A tryptophan sits on a helix at the center of this binding site, offering its broad indole ring as a surface to build against. It belongs to our target, a zinc-ribbon domain containing protein from Pseudomonadota.

The target sequence: MTSPDTQERRLKESQLARARALVGIDTTDPNACVPAGAVMADPASLAHNNTYGRLPRFYVDVAIVCRNCGEEEVWPAPRQKWWYEVKKGDINIRAVLCRACRAAQKLRKAEARAASEAGLAKKKQRRGG

The starting design, a 63-residue minibinder: SEAEKELRKLFKEFMRAMDRGIGDAFEEFMRAFRKLIEENPEKRKELEKLLKKLNKEFDDDFQ

Backbone model:
Amino acid sequence: MTSPDTQERRLKESQLARARALVGIDTTDPNACVPAGAVMADPASLAHNNTYGRLPRFYVDVAIVCRNCGEEEVWPAPRQKWWYEVKKGDINIRAVLCRACRAAQKLRKAEARAASEAGLAKKKQRRGG
Amino acid sequence: SEAEKELRKLFKEFMRAMDRGIGDAFEEFMRAFRKLIEENPEKRKELEKLLKKLNKEFDDDFQ
Repeated sequence: MTSPDTQERRLKESQLARARALVGIDTTDPNACVPAGAVMADPASLAHNNTYGRLPRFYVDVAIVCRNCGEEEVWPAPRQKWWYEVKKGDINIRAVLCRACRAAQKLRKAEARAASEAGLAKKKQRRGG
Repeated sequence: SEAEKELRKLFKEFMRAMDRGIGDAFEEFMRAFRKLIEENPEKRKELEKLLKKLNKEFDDDFQ
């Protein structure tokens, strides 16, 4: 019987190990061998980028260090593909926050939005009434 | 609707698959999405709009 916390920690450790094994691979190199587990890039889906450099041929797991809390987290290759190719993210911009810090930022933004909407409702009621 | 609930379920599974590093997660999600549209052709526009909204909700990976 494996607890959810133990399984989650094991998965994170496994993903970090994979990302560290792939450090130094230049995904834009036309001659690089594509490592096992890489996710292929679709060049047509990356045409929105205005870059001076080459575009990636594939994605590999990348370890990031959260700029808010310093925790190390993996940005998985399939999530990179989705971000750059579906969400049309700028290839020069990378993930900078861990999931927890991103969730906290979203909560703070939602709270600020609710406060602004309450102020608008008071202004609207006063103006209409 | 039942179709919107199913799409939300499929999208959650897709997010989880990506976070687990499953390389064909997007292809598997798109296959399931196309099947859902085939089963609910009158809801195509609604489902496509919901997918755009779901993608937008996830758009703060870079801040």

All structures and binding effects here are computed predictions, not experimental findings.

That tryptophan is target W82. The binder surrounds it with F11, F14, M15 and M18 from helix 1, F26 from helix 2, N55 from helix 3 and F58 from the C-terminal loop, or tail. Binder D19 forms salt bridges with target R79 and R99, while binder F62 reaches a patch around target W75 and W83. Each mutant is made from, and compared with, the best design so far, called the parent.

F58H/D60L yields a binder predicted to grip the target less firmly than the parent. In the parent's tail, F58 lies against target R79 and W82, and D60 against target K106. The mutant cannot be placed reliably on the target, and this pair alone does not tell us which substitution is responsible.

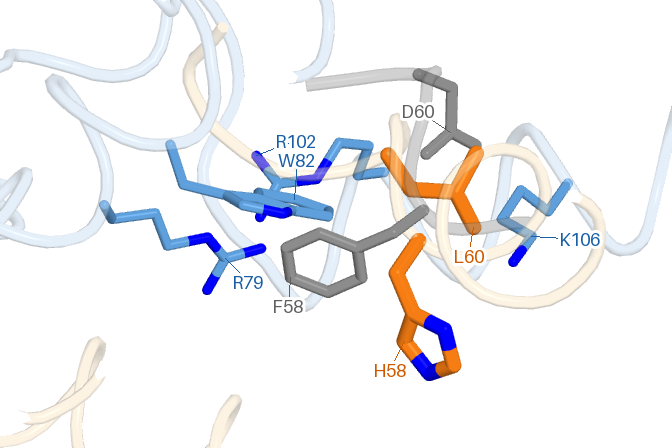
F58H/D60L laid onto the parent's pose, with old side chains in gray, new ones in orange and target R79, W82, R102 and K106 in blue. Dashes in these pictures mark polar contacts in a single prediction; the discussion ignores those that don't recur across predictions.

So, D60L alone versus the parent: the mutant is predicted to bind more weakly. Its pose is uncertain, but leucine removes a negative charge beside target K106, and a greasy side chain plausibly suits that basic neighborhood less well.

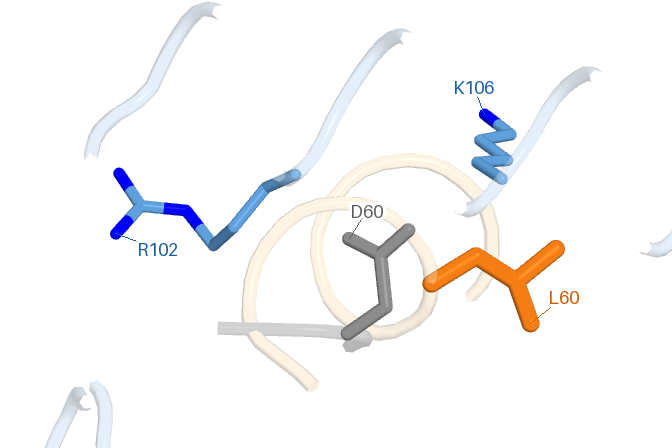
D60L beside target R102 and K106.

Introduced into this binder, E57A/D61S is a predicted setback for binding. Binder E57, on helix 3, only grazes target K106, as D61 in the tail does target R102. No dependable pose emerges, though losing these acids may reduce longer-range attraction to the target's positive charges.

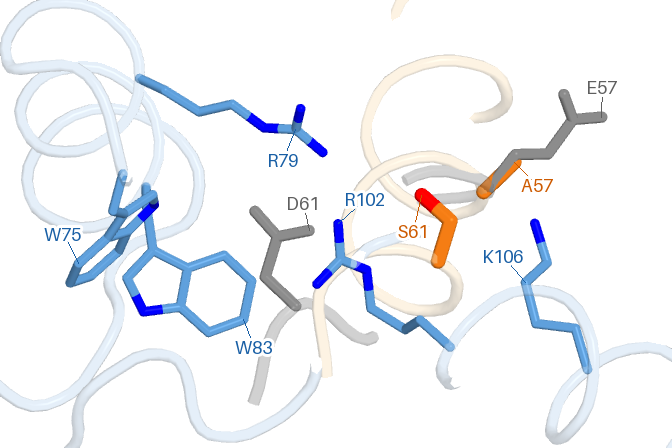
E57A/D61S laid onto the parent's pose, near target W75, R102 and K106.

F26T gives a binder expected to hold the target less firmly than the parent. From helix 2, the phenylalanine rests on target W82 and V86. The mutant's placement is unresolved, but a small, polar threonine probably cannot cover the same hydrophobic surface.

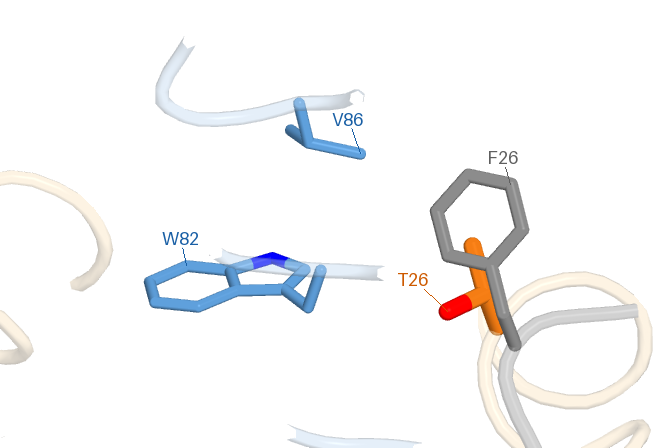
F26T with target W82 and V86.

Next, N55D/F58H versus the parent: modelled binding is weaker. Binder N55, on helix 3, hydrogen-bonds to target W82 and lies against it and K87, while binder F58 also covers W82. Both substitutions alter that ring's surroundings, and without a trustworthy pose their effects are hard to separate.

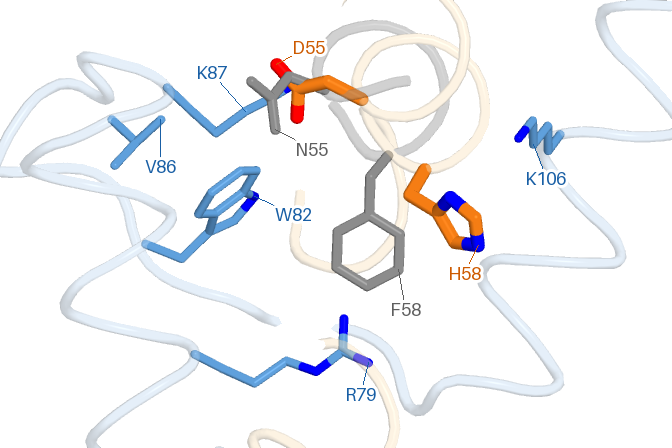
N55D/F58H among target R79, W82, V86 and K87.

F26T/D60L is computed to be a step back for binding. It removes both the ring against target W82 and V86 and the acid beside target K106, leaving the pose uncertain. Each substitution is unfavorable alone, and neither appears to rescue the other.

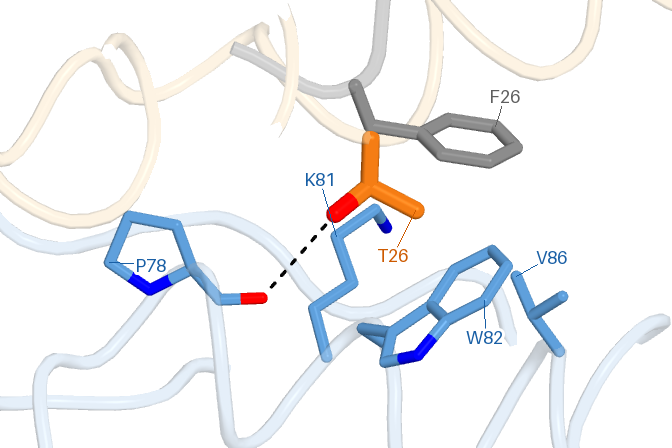
F26T near target P78, K81, W82 and V86.

M18V/G21T produces a binder with a far looser predicted grip than the parent's. M18, on helix 1, nestles against target P78, R79 and W82, and G21, in the following loop, brushes target P76 and P78. Valine may lack methionine's reach, or threonine may strain a turn that suits glycine. The mutant has no reliable pose to help us decide.

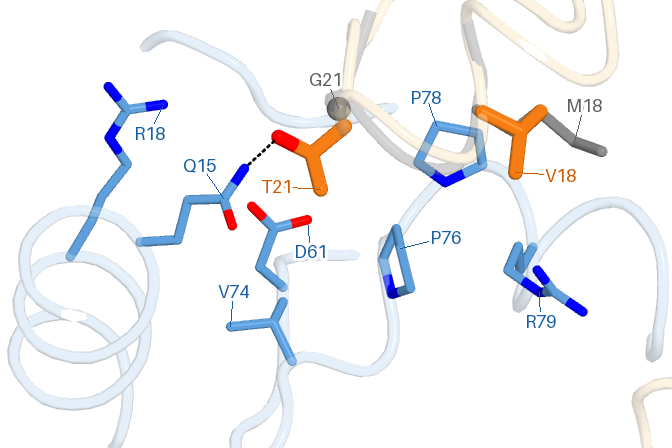
M18V/G21T with target Q15, R18, P76, P78 and R79.

Now F62Y versus the parent: they are predicted to bind about the same. In the tail, F62 touches target W75, W83, R94 and A95, whereas the more polar tyrosine keeps only W83. Nearby shifts may compensate: binder D59 gains a backbone hydrogen bond to target R102, and binder D60 leaves target K106 for a salt bridge with R79. The parent stays.

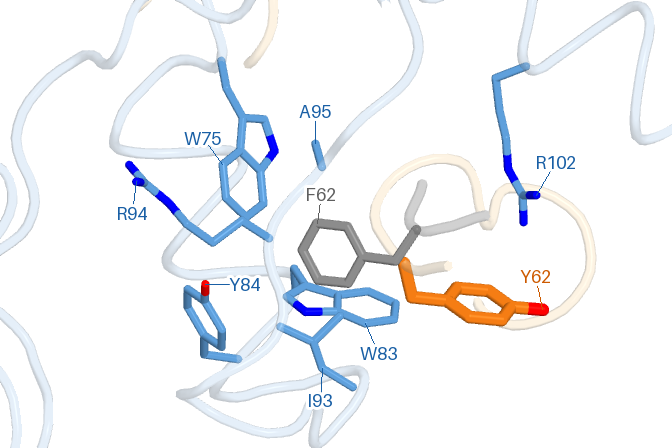
F62Y beside target W75, W83, R94 and A95.

In this binder, E27D is predicted to be roughly neutral, and it is not kept. Neither acid makes a lasting target contact from this spot on helix 2, which may explain the tolerance. Elsewhere, binder D60 gains a salt bridge with target K106, and binder F58 loses touch with target R79.

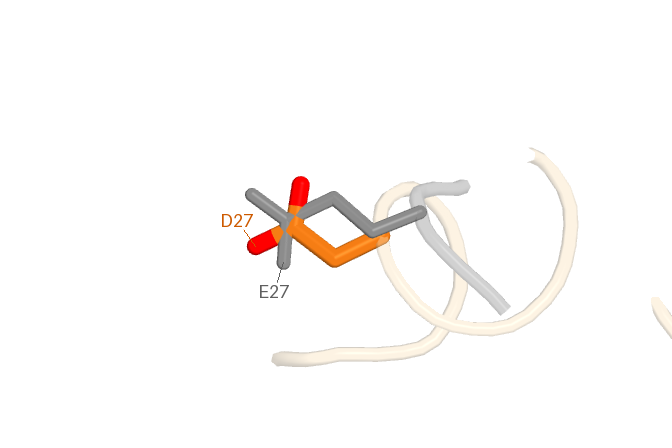
E27D, with no target residue close enough to be drawn.

N55D alone yields a binder predicted to grip less firmly than the parent. Asparagine hydrogen-bonds to target W82 and has a backbone hydrogen bond to K87. Aspartate is similar in size but charged, and the mutant's pose is unclear. Tucking a charge against the indole may be costly, even with a lysine nearby.

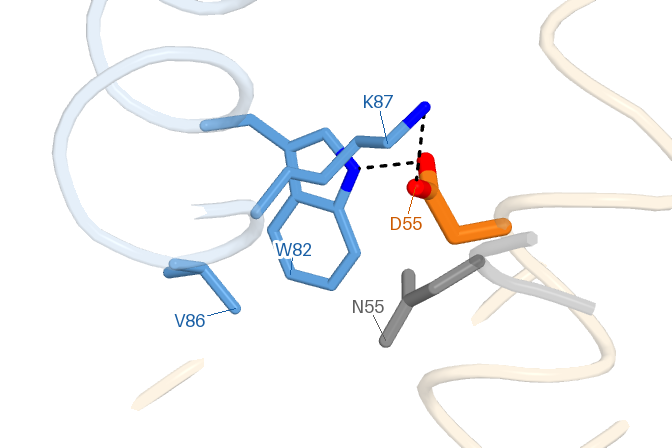
N55D with target W82, V86 and K87.

So, F62I versus the parent: computed binding is about equal, and the parent stays. Isoleucine keeps the tail against target W75 and W83 but gives up R94 and A95. Together with F62Y, this suggests that those last contacts are dispensable and that position 62 need not be aromatic.

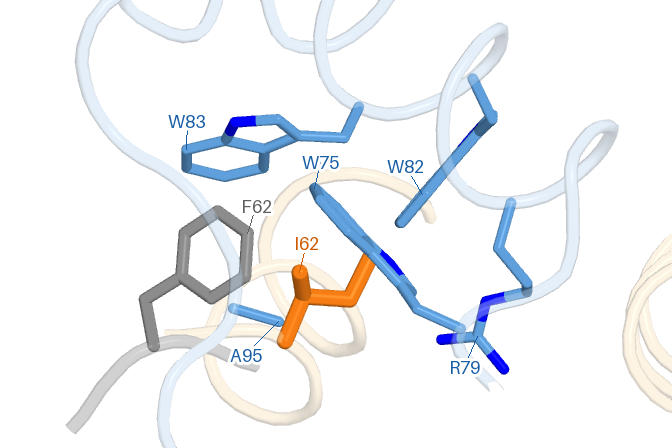
F62I near target W75, W83 and A95, with the parent laid onto the new pose.

Introduced into the tail, D61P/F62L is a predicted improvement for binding. Where D61 only skimmed target R102, P61 settles against target W75, W83 and A95, with a backbone hydrogen bond to W75. It takes over much of F62's old patch, while L62 lies against target E73, W75 and R99. Binder F58 gains a backbone hydrogen bond to target K87 but leaves R79, binder D59 pairs with target R102, and binder D60 leaves target K106.

Proline may help by stiffening the tail and presenting a nonpolar ring to the tryptophans, though neither substitution is tested alone. This mutant becomes the parent.

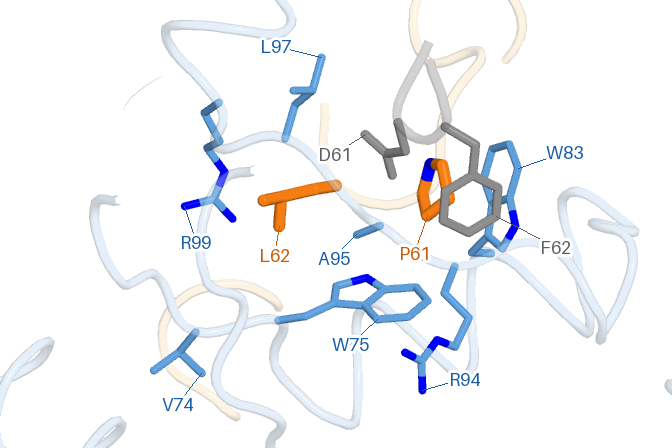
D61P/F62L among target W75, W83, A95 and R99, with the previous parent laid onto the new pose.

I22M/N55W gives a binder expected to hold on far less firmly than this new parent. I22, in the loop after helix 1, has only glancing contact with target P78, and N55 makes a backbone hydrogen bond to target K87. A bulky tryptophan could crowd the interface, but the pose is unresolved and methionine may contribute too.

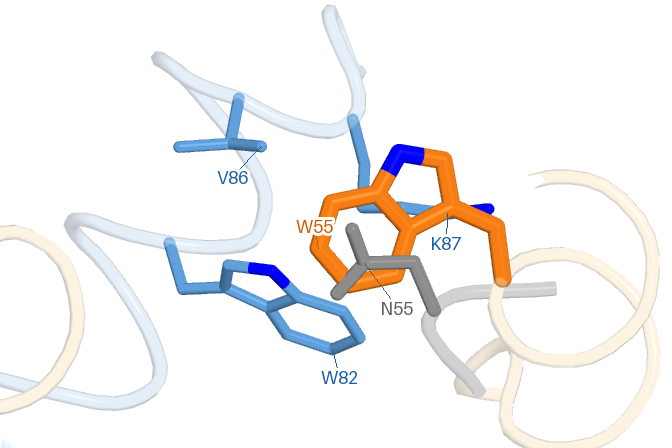
N55W beside target W82, V86 and K87.

Then F26T/P61D versus the parent: predicted binding is far weaker. The mutant loses the phenylalanine on target W82 and V86 and the proline on target W75, W83 and A95, and it finds no convincing pose. F26T is already unfavorable in the starting design, and disturbing a second hydrophobic patch probably adds to the damage.

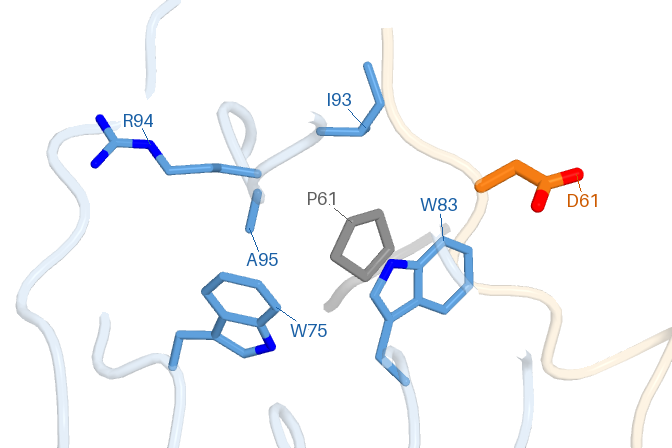
P61D laid onto the parent's pose, near target W75, W83 and A95.

F58M/P61L is a large setback for modelled binding. In the parent, F58 leans on target W82, and P61 on target W75, W83 and A95. Both replacements are hydrophobic, yet the mutant cannot be positioned with confidence. Ring shape or rigidity may matter at one or both positions.

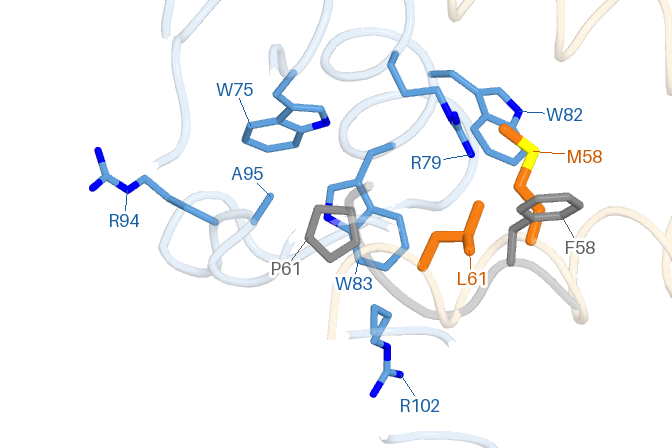
F58M/P61L laid onto the parent's pose, with target W75, W82, W83 and A95.

I22L/E57D yields a binder predicted to grip far less firmly than the parent. Binder residue 22 still brushes target P78, and residue 57 keeps its backbone hydrogen bond to target K106. The tail even adds contacts with target R79, W83 and R102, so the contacts do not explain this loss.

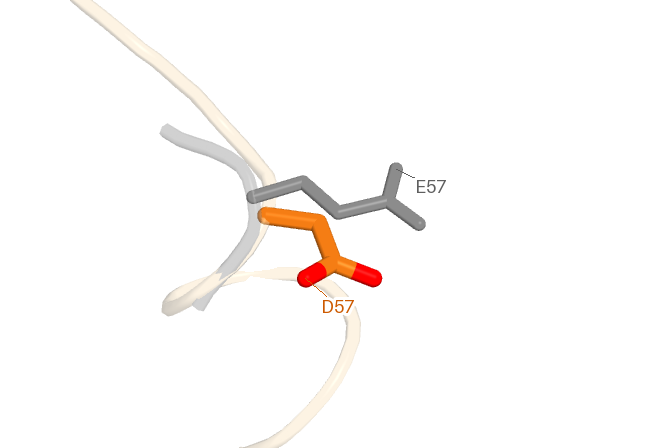
E57D, with no target residue near enough to appear.

Now F58H alone versus the parent: the mutant is predicted to bind far tighter, and it becomes the parent. Like phenylalanine, histidine rests on target W82 and makes a backbone hydrogen bond to K87. The differences lie around it. Binder N55 regains its hydrogen bond to target W82 and meets V86, while binder F26 shifts from target W82 to K81. The salt bridges from binder D19 to target R99 and from binder D59 to target R102 disappear.

A smaller, more polar ring may let its neighbors settle better, although the contacts do not clearly account for so large a gain. The earlier mutants containing F58H have a different tail and also carry D60L or N55D, each unfavorable alone. Either circumstance could hide a benefit.

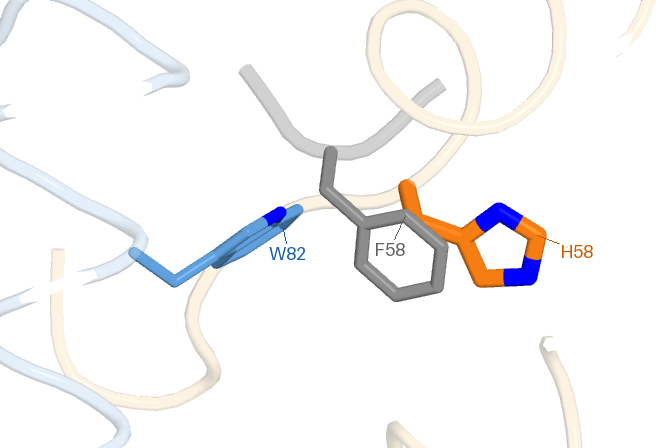
F58H against target W82, with the previous parent laid onto the new pose.

Introduced into this binder, F14Y/I22A is about neutral for predicted binding and is not carried forward. On helix 1, tyrosine keeps an aromatic ring against target W82, while alanine in the loop grazes target P78 as isoleucine did. Binder F26 loses contact with target V86, and binder P61 with target R79, apparently at little net cost.

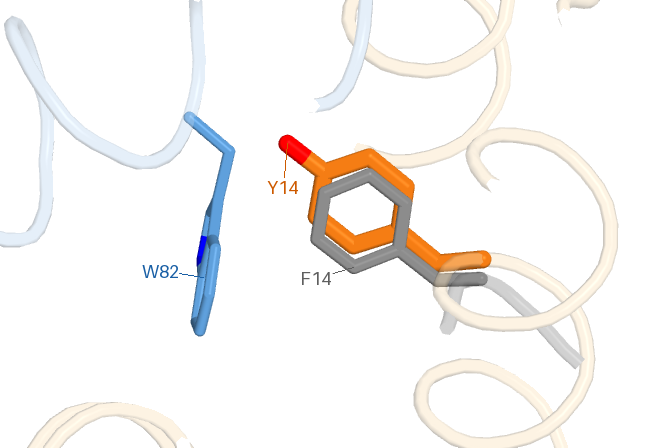
F14Y beside target W82.

P61D/L62Y produces a binder expected to grip far less firmly than the parent. In this parent's pose, P61 sits against target R79 and R99, and L62 against target E73, W75, C98 and R99. The aspartate scarcely reaches R79, and the tyrosine only skims W75 and R79. Binder D60 and Q63 also let go of target W75, although D60 gains a salt bridge with target R102. The pair seems to unseat the tail, and the parent stays.

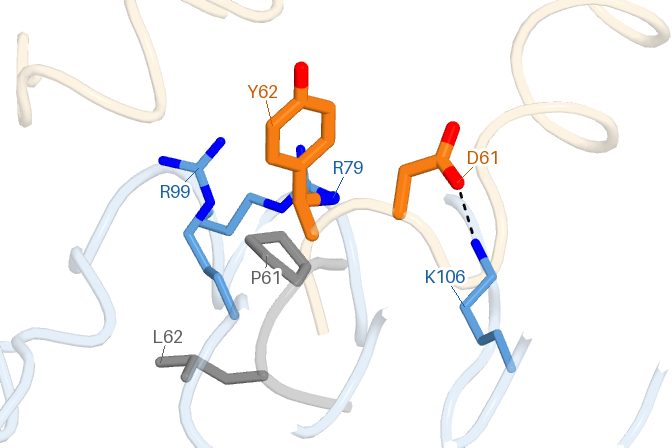
P61D/L62Y near target R79, R99 and K106, with the parent laid onto the new pose.

The best design overall carries F58H/D61P/F62L. It has a confidently modelled interface and is predicted to bind far better than the starting design.

Its sequence: SEAEKELRKLFKEFMRAMDRGIGDAFEEFMRAFRKLIEENPEKRKELEKLLKKLNKEHDDPLQ

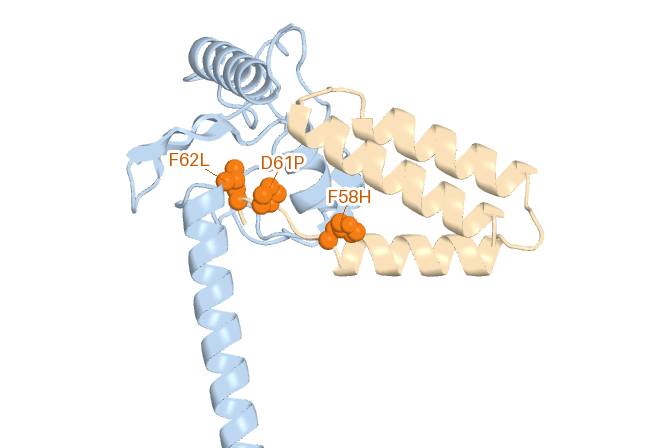
The whole final complex, with the target in pale blue, the binder in pale orange and the side chains changed by F58H/D61P/F62L as orange spheres.

What the predictions favor is, first, a close and mostly hydrophobic cover for target W82 and its neighbors. Binder F14, M15 and M18 lie against the indole, with M18 also reaching target P78 and R79, and binder F26 covers target K81 and V86. The preferred polar partners for this patch are a neutral asparagine at binder position 55 and, with the final tail, a histidine at 58.

They also favor a tail with proline at 61 and leucine at 62. In the final design these meet target R99 and its surroundings, while binder D60 and Q63 lie on target W75 and W83. Acids complement the basic edge of the site, with binder D19 pairing with target R79 and binder D59 with target K106.

The predictions argue against threonine at binder position 26, aspartate at 55 and leucine at 60. With less certainty, because the evidence comes from pairs, they also discourage replacing P61, shortening M18 while enlarging G21, putting a bulky ring at 55, removing the acids at 57 and 61 together, and even the conservative-looking I22L/E57D.